How does a small helical protein grip a surface that is both oily and charged? This site on the acyl carrier protein of Stenotrophomonas sp. sets aromatic rings among arginines and acidic side chains, so a binder has to cover the rings while leaving the charges either paired or in water.

The target sequence is: MPEQPLQYPAHYPPTDRWKRFFIGLRWLGPDLSFFPALKVRQATRSPELLNAWGGGSKQQLAEQVGRIYAEQLHWRSPVFLPDDRMNVVLGGPTFDGTDAFDAWEVVRAVEEEFGVRFPDAFWNKPELTMAQVVTALHDARNLRMGKDA

The starting minibinder, 69 residues long, is: SNEALIKLYEMMIERIESSLDFLEEMAKAVEQSDMSEDDKERLMRHIRAIMKELEEMLAEAREMLARAQ

Here is the predicted structure of the unmutated complex.
Amino acid sequence: MPEQPLQYPAHYPPTDRWKRFFIGLRWLGPDLSFFPALKVRQATRSPELLNAWGGGSKQQLAEQVGRIYAEQLHWRSPVFLPDDRMNVVLGGPTFDGTDAFDAWEVVRAVEEEFGVRFPDAFWNKPELTMAQVVTALHDARNLRMGKDA
Amino acid sequence: SNEALIKLYEMMIERIESSLDFLEEMAKAVEQSDMSEDDKERLMRHIRAIMKELEEMLAEAREMLARAQ
């Protein structure tokens, strides 16, 4: 079976701002019963799964950003796959300690590492995937290398 | 009973006020940091957007508390 992408179930995140604000309070917040399995699944990903990127520069980029995600957000594995949803990745492996500030610090860390600045609309794109991020980084790198040639 | 609703809304208000206080401290830290001005502006824009939503929720919670009393 192919490895499943990191993706929230359809009911999450809730559209109700009260439920979103009270994440972590079982009586008021959303149903988080899906999360332990998602967290374990990411934590047990082997490096061989990175072959899904097809090798070459895109796989290298995925490895580099995955290390940033693991370091900054404390994901147990640095392995992220093309169909992984960025709202899950930037949401991190804990629901009681992560906020929007942490997500934007990670975005800044990625942009600084690769010398790029993407518009907020790019990062806020619904259903943004790891593949879309890696492709944007790859295209930005190739543009710089072409200019330097 | 109204007593349970009052306690619920009081708890909600306290959590929102605490979050707003935290966001104010984060805003001060961002402004005092050595980030580029572009980075500061981006983070401040997001902090202010969250604060605006929380202020709207706070007003709603206070209205509901007043109606329950």

All structures and outcomes here are predictions from a model, untested by experiment.

At the start, Met12, Ile16 and Met57 of the binder gather around the target's aromatic cluster of Trp18, Phe21 and Phe22, with binder glutamates facing target Arg17 and Arg20. Further along, binder Arg42 and His46 lie against target Trp104.

What happens when the first round combines I16A in the first helix with R42V, E56A and E60D in the second? The calculation disfavors the set, and the starting design stays. Ile16 had touched target Trp18 and Phe21, Arg42 had formed salt bridges with target Glu111 and Asp120, and both glutamates had paired with target Arg17. The shorter side chains probably fall short of these partners, but the variant cannot be placed reliably on the target.

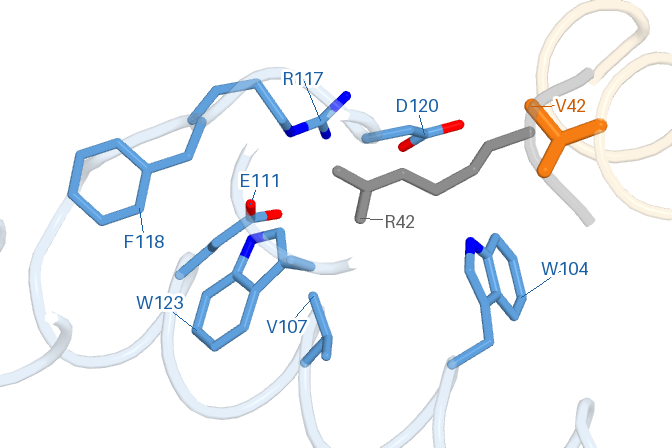
R42V near target Trp104, Glu111, Arg117 and Asp120, with the old side chain in gray, the new one in orange and target residues in blue. Here and below, any dashes link polar atoms that lie close in one sampled model; the text counts only contacts that most of the models share.

How does M64W fare, near the end of the second helix? It is favored and carried forward. Met64 had no lasting contact, whereas the tryptophan rests against target Trp18, and binder Glu60 gains a hydrogen bond to that same residue. The broad indole ring plausibly extends the interface over surface that methionine left uncovered.

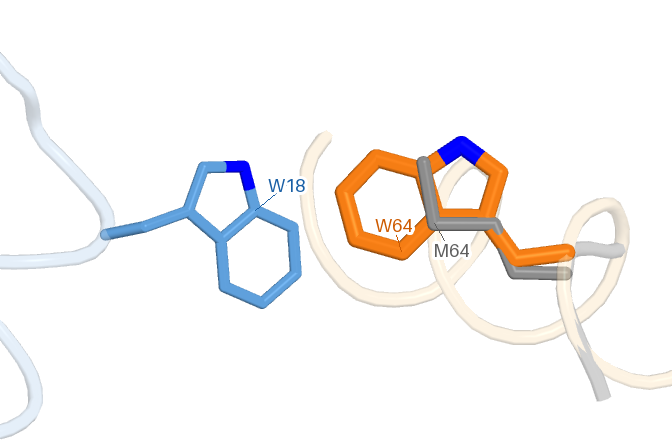
M64W beside target Trp18.

What about D39E with H46L, both in the second helix? The calculation is indifferent, so neither is kept. Asp39 had paired with target Arg117; Glu39 pairs with target Arg108 but approaches the like charge of Glu112. Position 46 shifts from target Trp104 to Ala100 and Phe101, and binder Arg42 loses a hydrogen bond to the target backbone. Gains and losses may cancel.

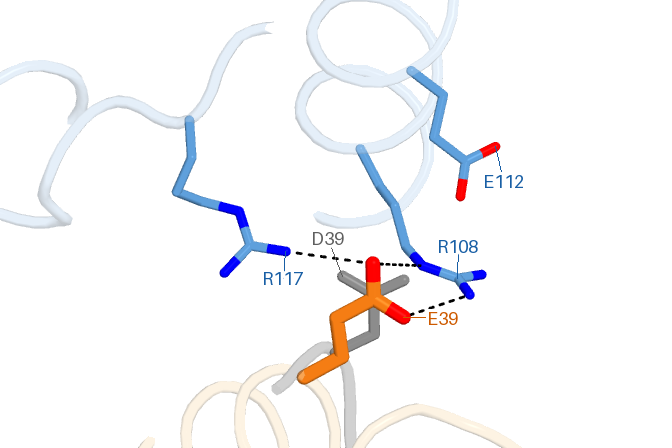
D39E with target Arg108, Glu112 and Arg117.

And if the only replacement is M57Y, in the second helix? It is strongly disfavored and dropped. Met57 had nestled among target Arg17, Trp18 and Phe21. With tyrosine the model finds no dependable arrangement of the complex, which suggests that a rigid ring fits poorly where a flexible chain had settled.

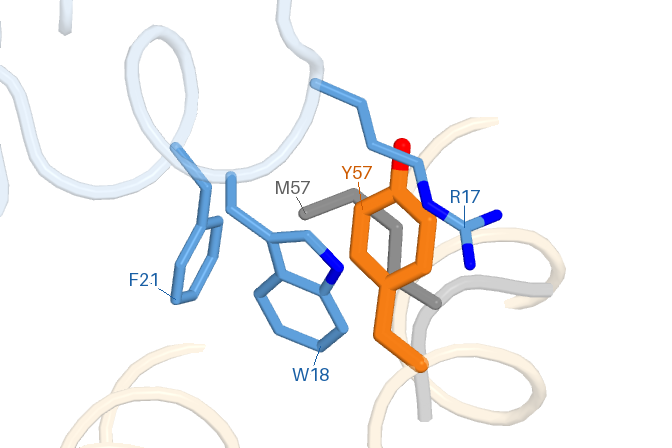
M57Y among target Arg17, Trp18 and Phe21.

What does D39Y do, early in the same helix? It comes out about level with the best design so far and is not retained. Tyrosine lies against target Arg108, Glu112 and Arg117 and hydrogen bonds to Glu111. The aspartate's salt bridge to target Arg117 goes, but binder Asp38 forms one instead, perhaps evening the trade.

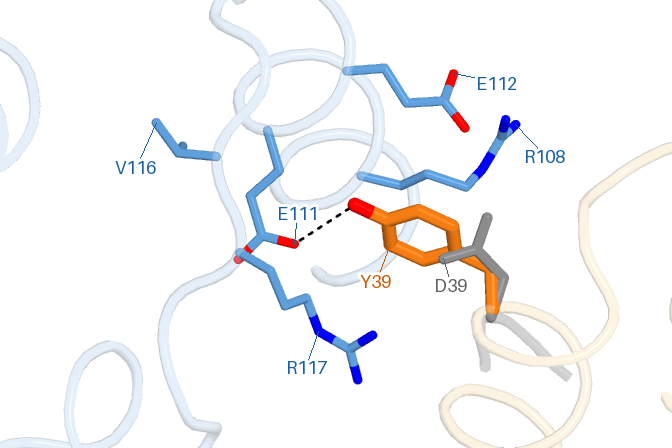
D39Y with target Arg108, Glu111, Glu112 and Arg117.

How do I16L and M26K in the first helix fare alongside I50M in the second? The calculation favors the trio, and all are adopted. Leu16 keeps isoleucine's contacts with target Trp18 and Phe21. Lys26 still touches target Phe101 and adds a salt bridge to Glu105, while Met50 reaches target Ala100 and Phe101, where Ile50 had no regular partner. Both charge pairing and nonpolar cover could help, and this round cannot separate them.

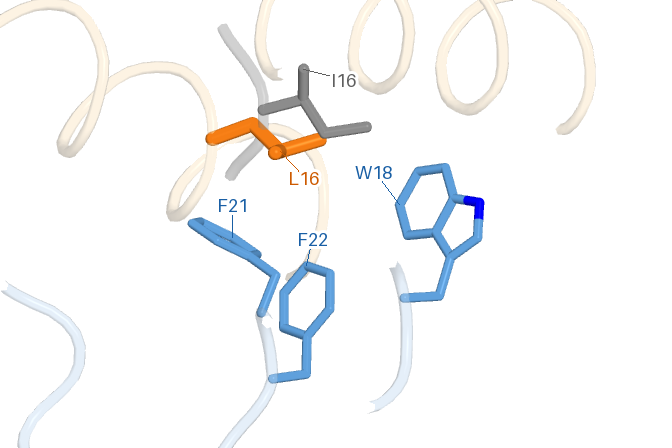
I16L beside target Trp18, Phe21 and Phe22.

What follows from E25R, a charge reversal in the first helix? It is neither favored nor disfavored, and glutamate stays. Neither side chain has a persistent contact with the target, which probably explains the tolerance.

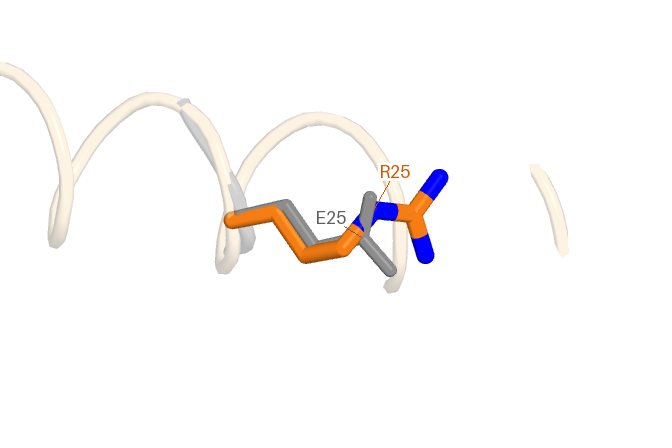
E25R, with no target residue close enough to draw.

Suppose M11R in the first helix comes with E53Q in the second: what then? The pair is heavily disfavored and discarded. Met11 had touched target Leu25, and Glu53 had formed a salt bridge with target Arg20. Putting a charge beside leucine could be costly, as could neutralizing an arginine's partner, but there is no trustworthy structure of the variant to consult.

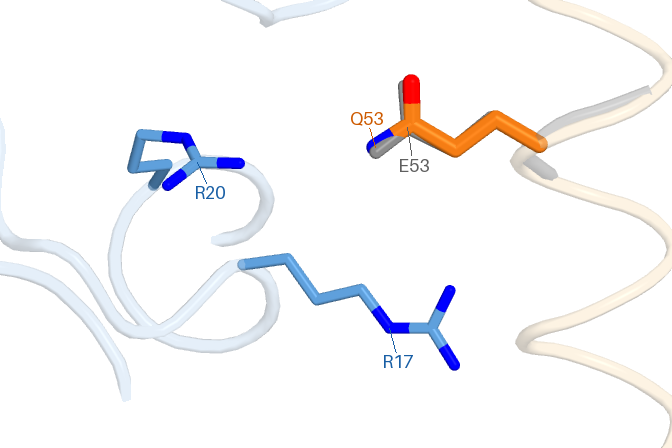
E53Q near target Arg17 and Arg20.

Where does a round of R15L, L43Y and M57F, spanning both helices, lead? The calculation disfavors it by a wide margin, so the design is unchanged. Arg15 had lain along target Phe21 and Phe22 and hydrogen bonded to the backbone of Ile23; Leu43 had touched target Phe101 and Trp104. The new contacts are too uncertain to describe. A ring at binder position 57 is again a suspect, although the other replacements may share the blame.

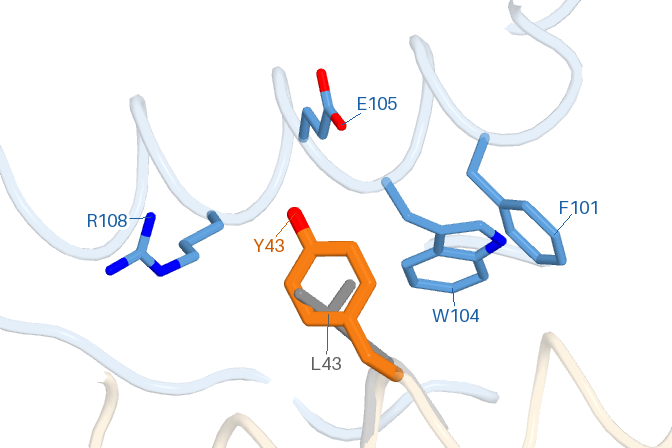
L43Y with target Phe101, Trp104, Glu105 and Arg108.

What of L16G in the first helix with R45I in the second? This pair is disfavored and left behind. Leu16 had covered target Trp18 and Phe21, but glycine only grazes Phe21, and Ile45 gives up the salt bridge to target Asp120. Binder Met11, Arg15 and Lys26 lose interactions too. Glycine may both leave a gap and loosen the helix.

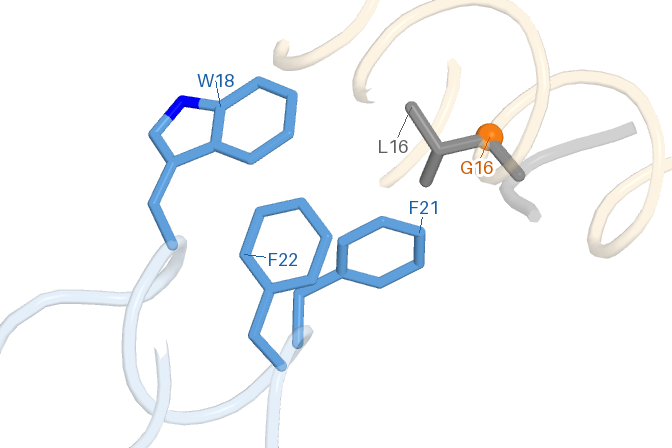
L16G beside target Trp18, Phe21 and Phe22.

How does the calculation treat K7A, E24A, M35D and D39T together? It favors them, and they join the best design so far. Positions 7 and 24, in the first helix, engage the target neither before nor after. In the loop, Asp35 turns methionine's simple contact with target Arg108 into a salt bridge, despite nearby Glu112. Thr39 still touches target Arg108 but surrenders its salt bridges, and binder Asp38 takes up target Arg117. The charges may be better arranged, though no replacement can be credited alone.

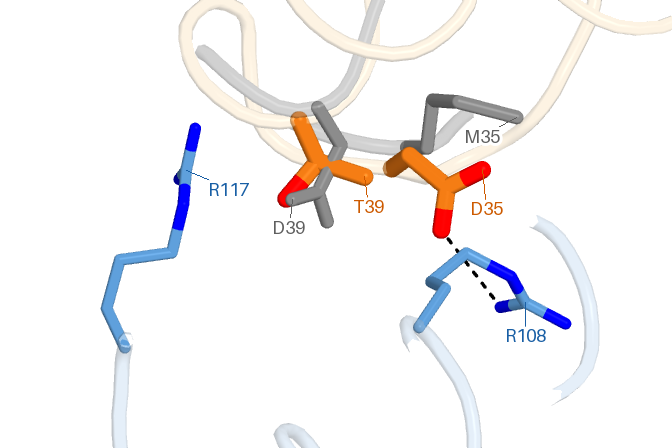
D39T and M35D with target Arg108 and Arg117.

What if H46L returns, now with M11F in the first helix? The combination is favored, and both are kept. Phe11 touches target Leu25 as methionine did. Leu46 trades histidine's contact with target Trp104 and hydrogen bond to Asp120 for nonpolar contact with Ala100 and Phe101. Binder Leu8 and Leu23 also pick up target Leu28 and Phe101, respectively. Wider hydrophobic cover is a likely reason, but H46L was earlier part of a neutral pair, so its own share is unclear.

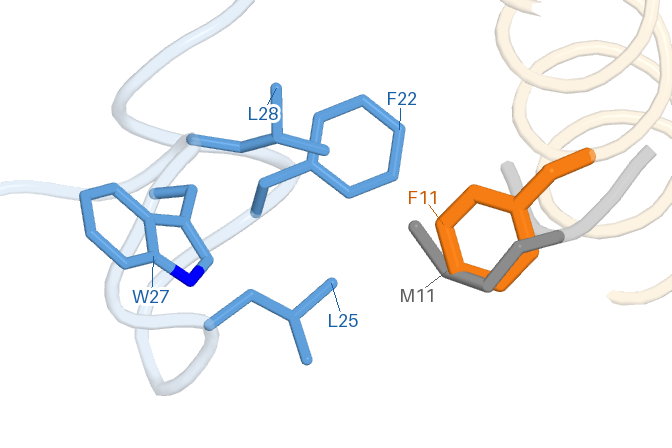
M11F among target Phe22, Leu25, Trp27 and Leu28.

What comes of F11L, L46Q, E53D and E60D in one round? They are sharply disfavored, and none survives. Leu11 merely brushes target Leu25, and Gln46 leaves target Ala100 and Phe101 to hydrogen bond with Trp104 and Asp120. In the second helix, Asp53 pairs with target Arg17 in place of Arg20, while Asp60 hardly reaches target Arg17 or Trp18. Keeping the charges is apparently not enough when reach and nonpolar contact both shrink.

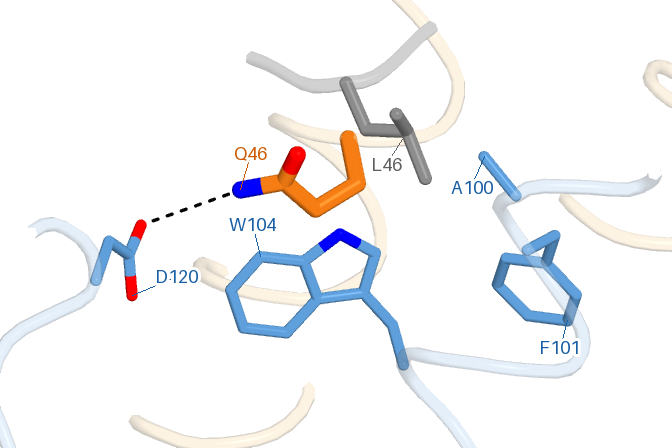
L46Q with target Ala100, Phe101, Trp104 and Asp120.

How about L5A, E14A and V30A along the first helix? The calculation shows no real preference, and the alanines are not adopted. None of these positions holds a contact with the target, before or after. Contacts shift around binder Arg42, Leu43 and Leu46, with no evident net effect.

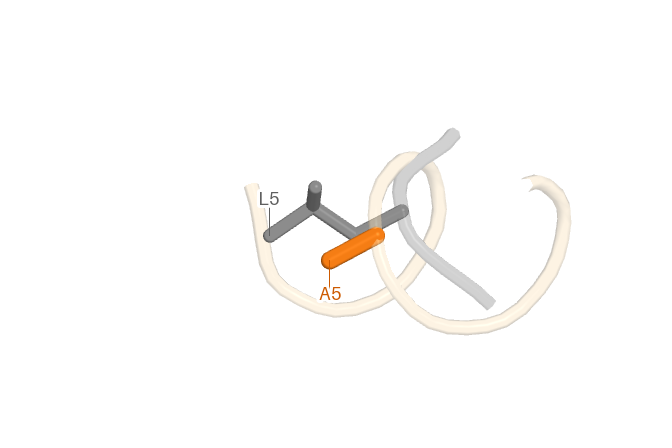
L5A, with no target residue within drawing range.

What is the verdict on F11M, L23Y, M57T and W64F, divided between the helices? The set is strongly disfavored and rejected. Positions 11, 23 and 64 keep their respective target partners, Leu25, Phe101 and Trp18. Thr57 still meets target Trp18 and Phe21 and hydrogen bonds to Arg17. However, binder Arg15 and Ser19 lose target Phe21, and binder Leu16 moves from Trp18 to Phe22. Short, branched threonine may unsettle this cluster, but the contacts only partly explain so large a drop.

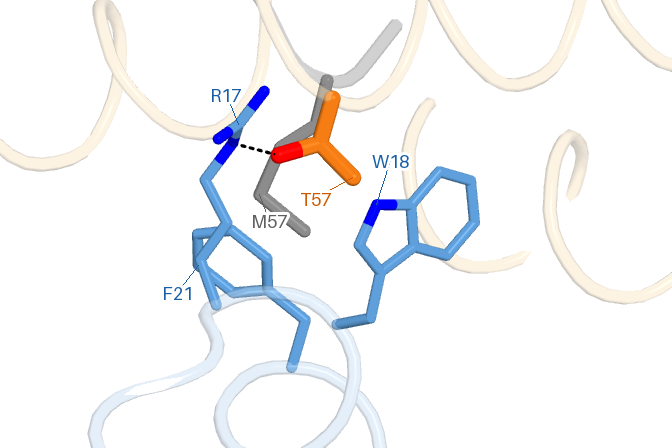
M57T among target Arg17, Trp18 and Phe21.

How does E25R fare in the present background? Once more the calculation leans neither way, and Glu25 remains. This first-helix position still has no stable target partner with either charge.

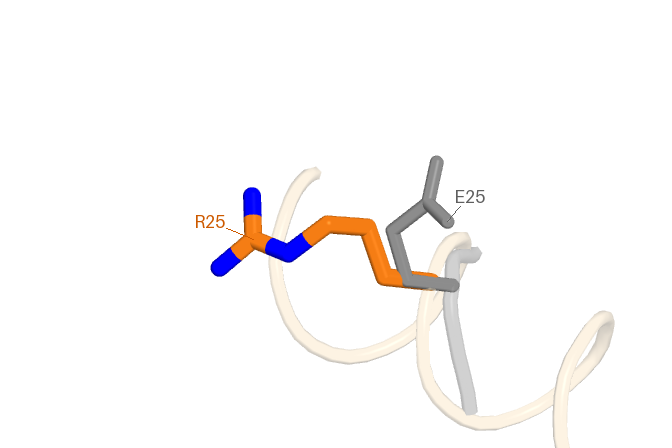
E25R, with no target residue near enough to show.

And M44K, in the second helix? It makes no appreciable difference and is set aside. Neither methionine nor lysine engages the target consistently, so the added charge presumably stays in water.

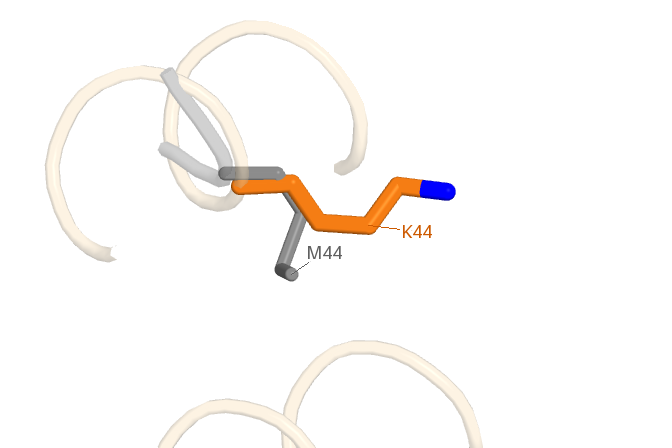
M44K, with no target residue close enough to appear.

What results from M12V and R15M in the first helix, D35S in the loop and R42Q in the second helix? The calculation disfavors them, and the best design so far stands. Val12 and Met15 keep their aromatic partners, but Ser35 lets go of target Arg108. Gln42 exchanges salt bridges with target Glu111 and Asp120 for hydrogen bonds to Arg108 and Asp120. The lost charge pairs may matter, as may the contacts that binder Leu8, Phe11 and Ser19 also lose.

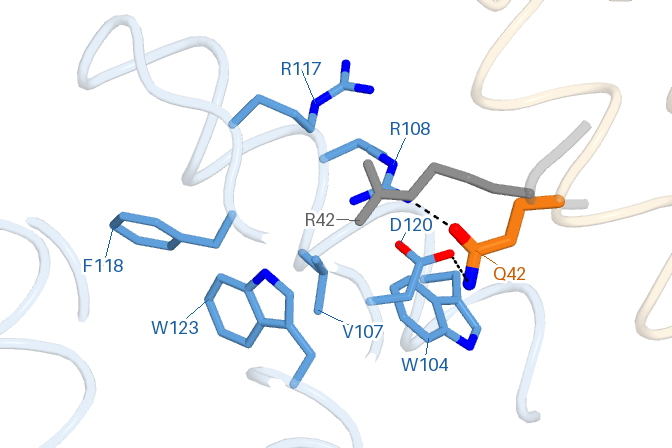
R42Q near target Trp104, Arg108, Arg117 and Asp120.

The best design overall carries K7A, M11F, I16L, E24A, M26K, M35D, D39T, H46L, I50M and M64W. The calculation strongly favors it over the start and predicts its interface with confidence.

Its sequence is: SNEALIALYEFMIERLESSLDFLAEKAKAVEQSDDSEDTKERLMRLIRAMMKELEEMLAEAREWLARAQ

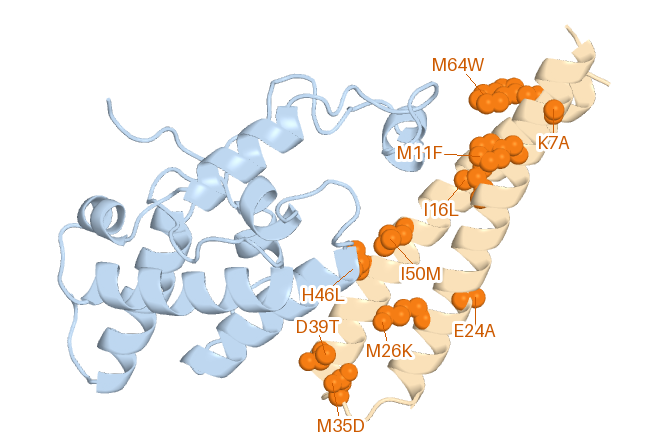
The whole final complex, with the target in pale blue, the binder in pale orange and side chains that differ from the start as orange spheres.

What, then, does this target want? The predictions favor nonpolar cover over both of its aromatic patches. Around target Trp18, Phe21 and Phe22, that comes from binder Met12, Leu16, a flexible Met57 and the long chain of Arg15, with Phe11 on neighboring target Leu25. Binder Trp64 extends this cover and is the only replacement favored on its own. Around target Ala100, Phe101 and Trp104, the favored design uses leucines at 23, 43 and 46, together with Ile47 and Met50.

At the edges, the predictions favor complementary charges with enough reach: binder glutamates at 53, 56 and 60 for target Arg17 and Arg20, aspartates at 35 and 38 for target Arg108 and Arg117, and arginines at 42 and 45 for the target's acidic patch at Glu111 and Asp120. Binder position 39 accepts varied side chains, and positions 25 and 44 tolerate a positive charge. The clearest thing to avoid is tyrosine at 57, and every variant lacking that methionine is strongly disfavored. Tiny side chains at 16, shortened or neutralized glutamates facing target Arg17 and Arg20, and loss of binder Arg42 also look unfavorable, though that evidence comes only from combined replacements.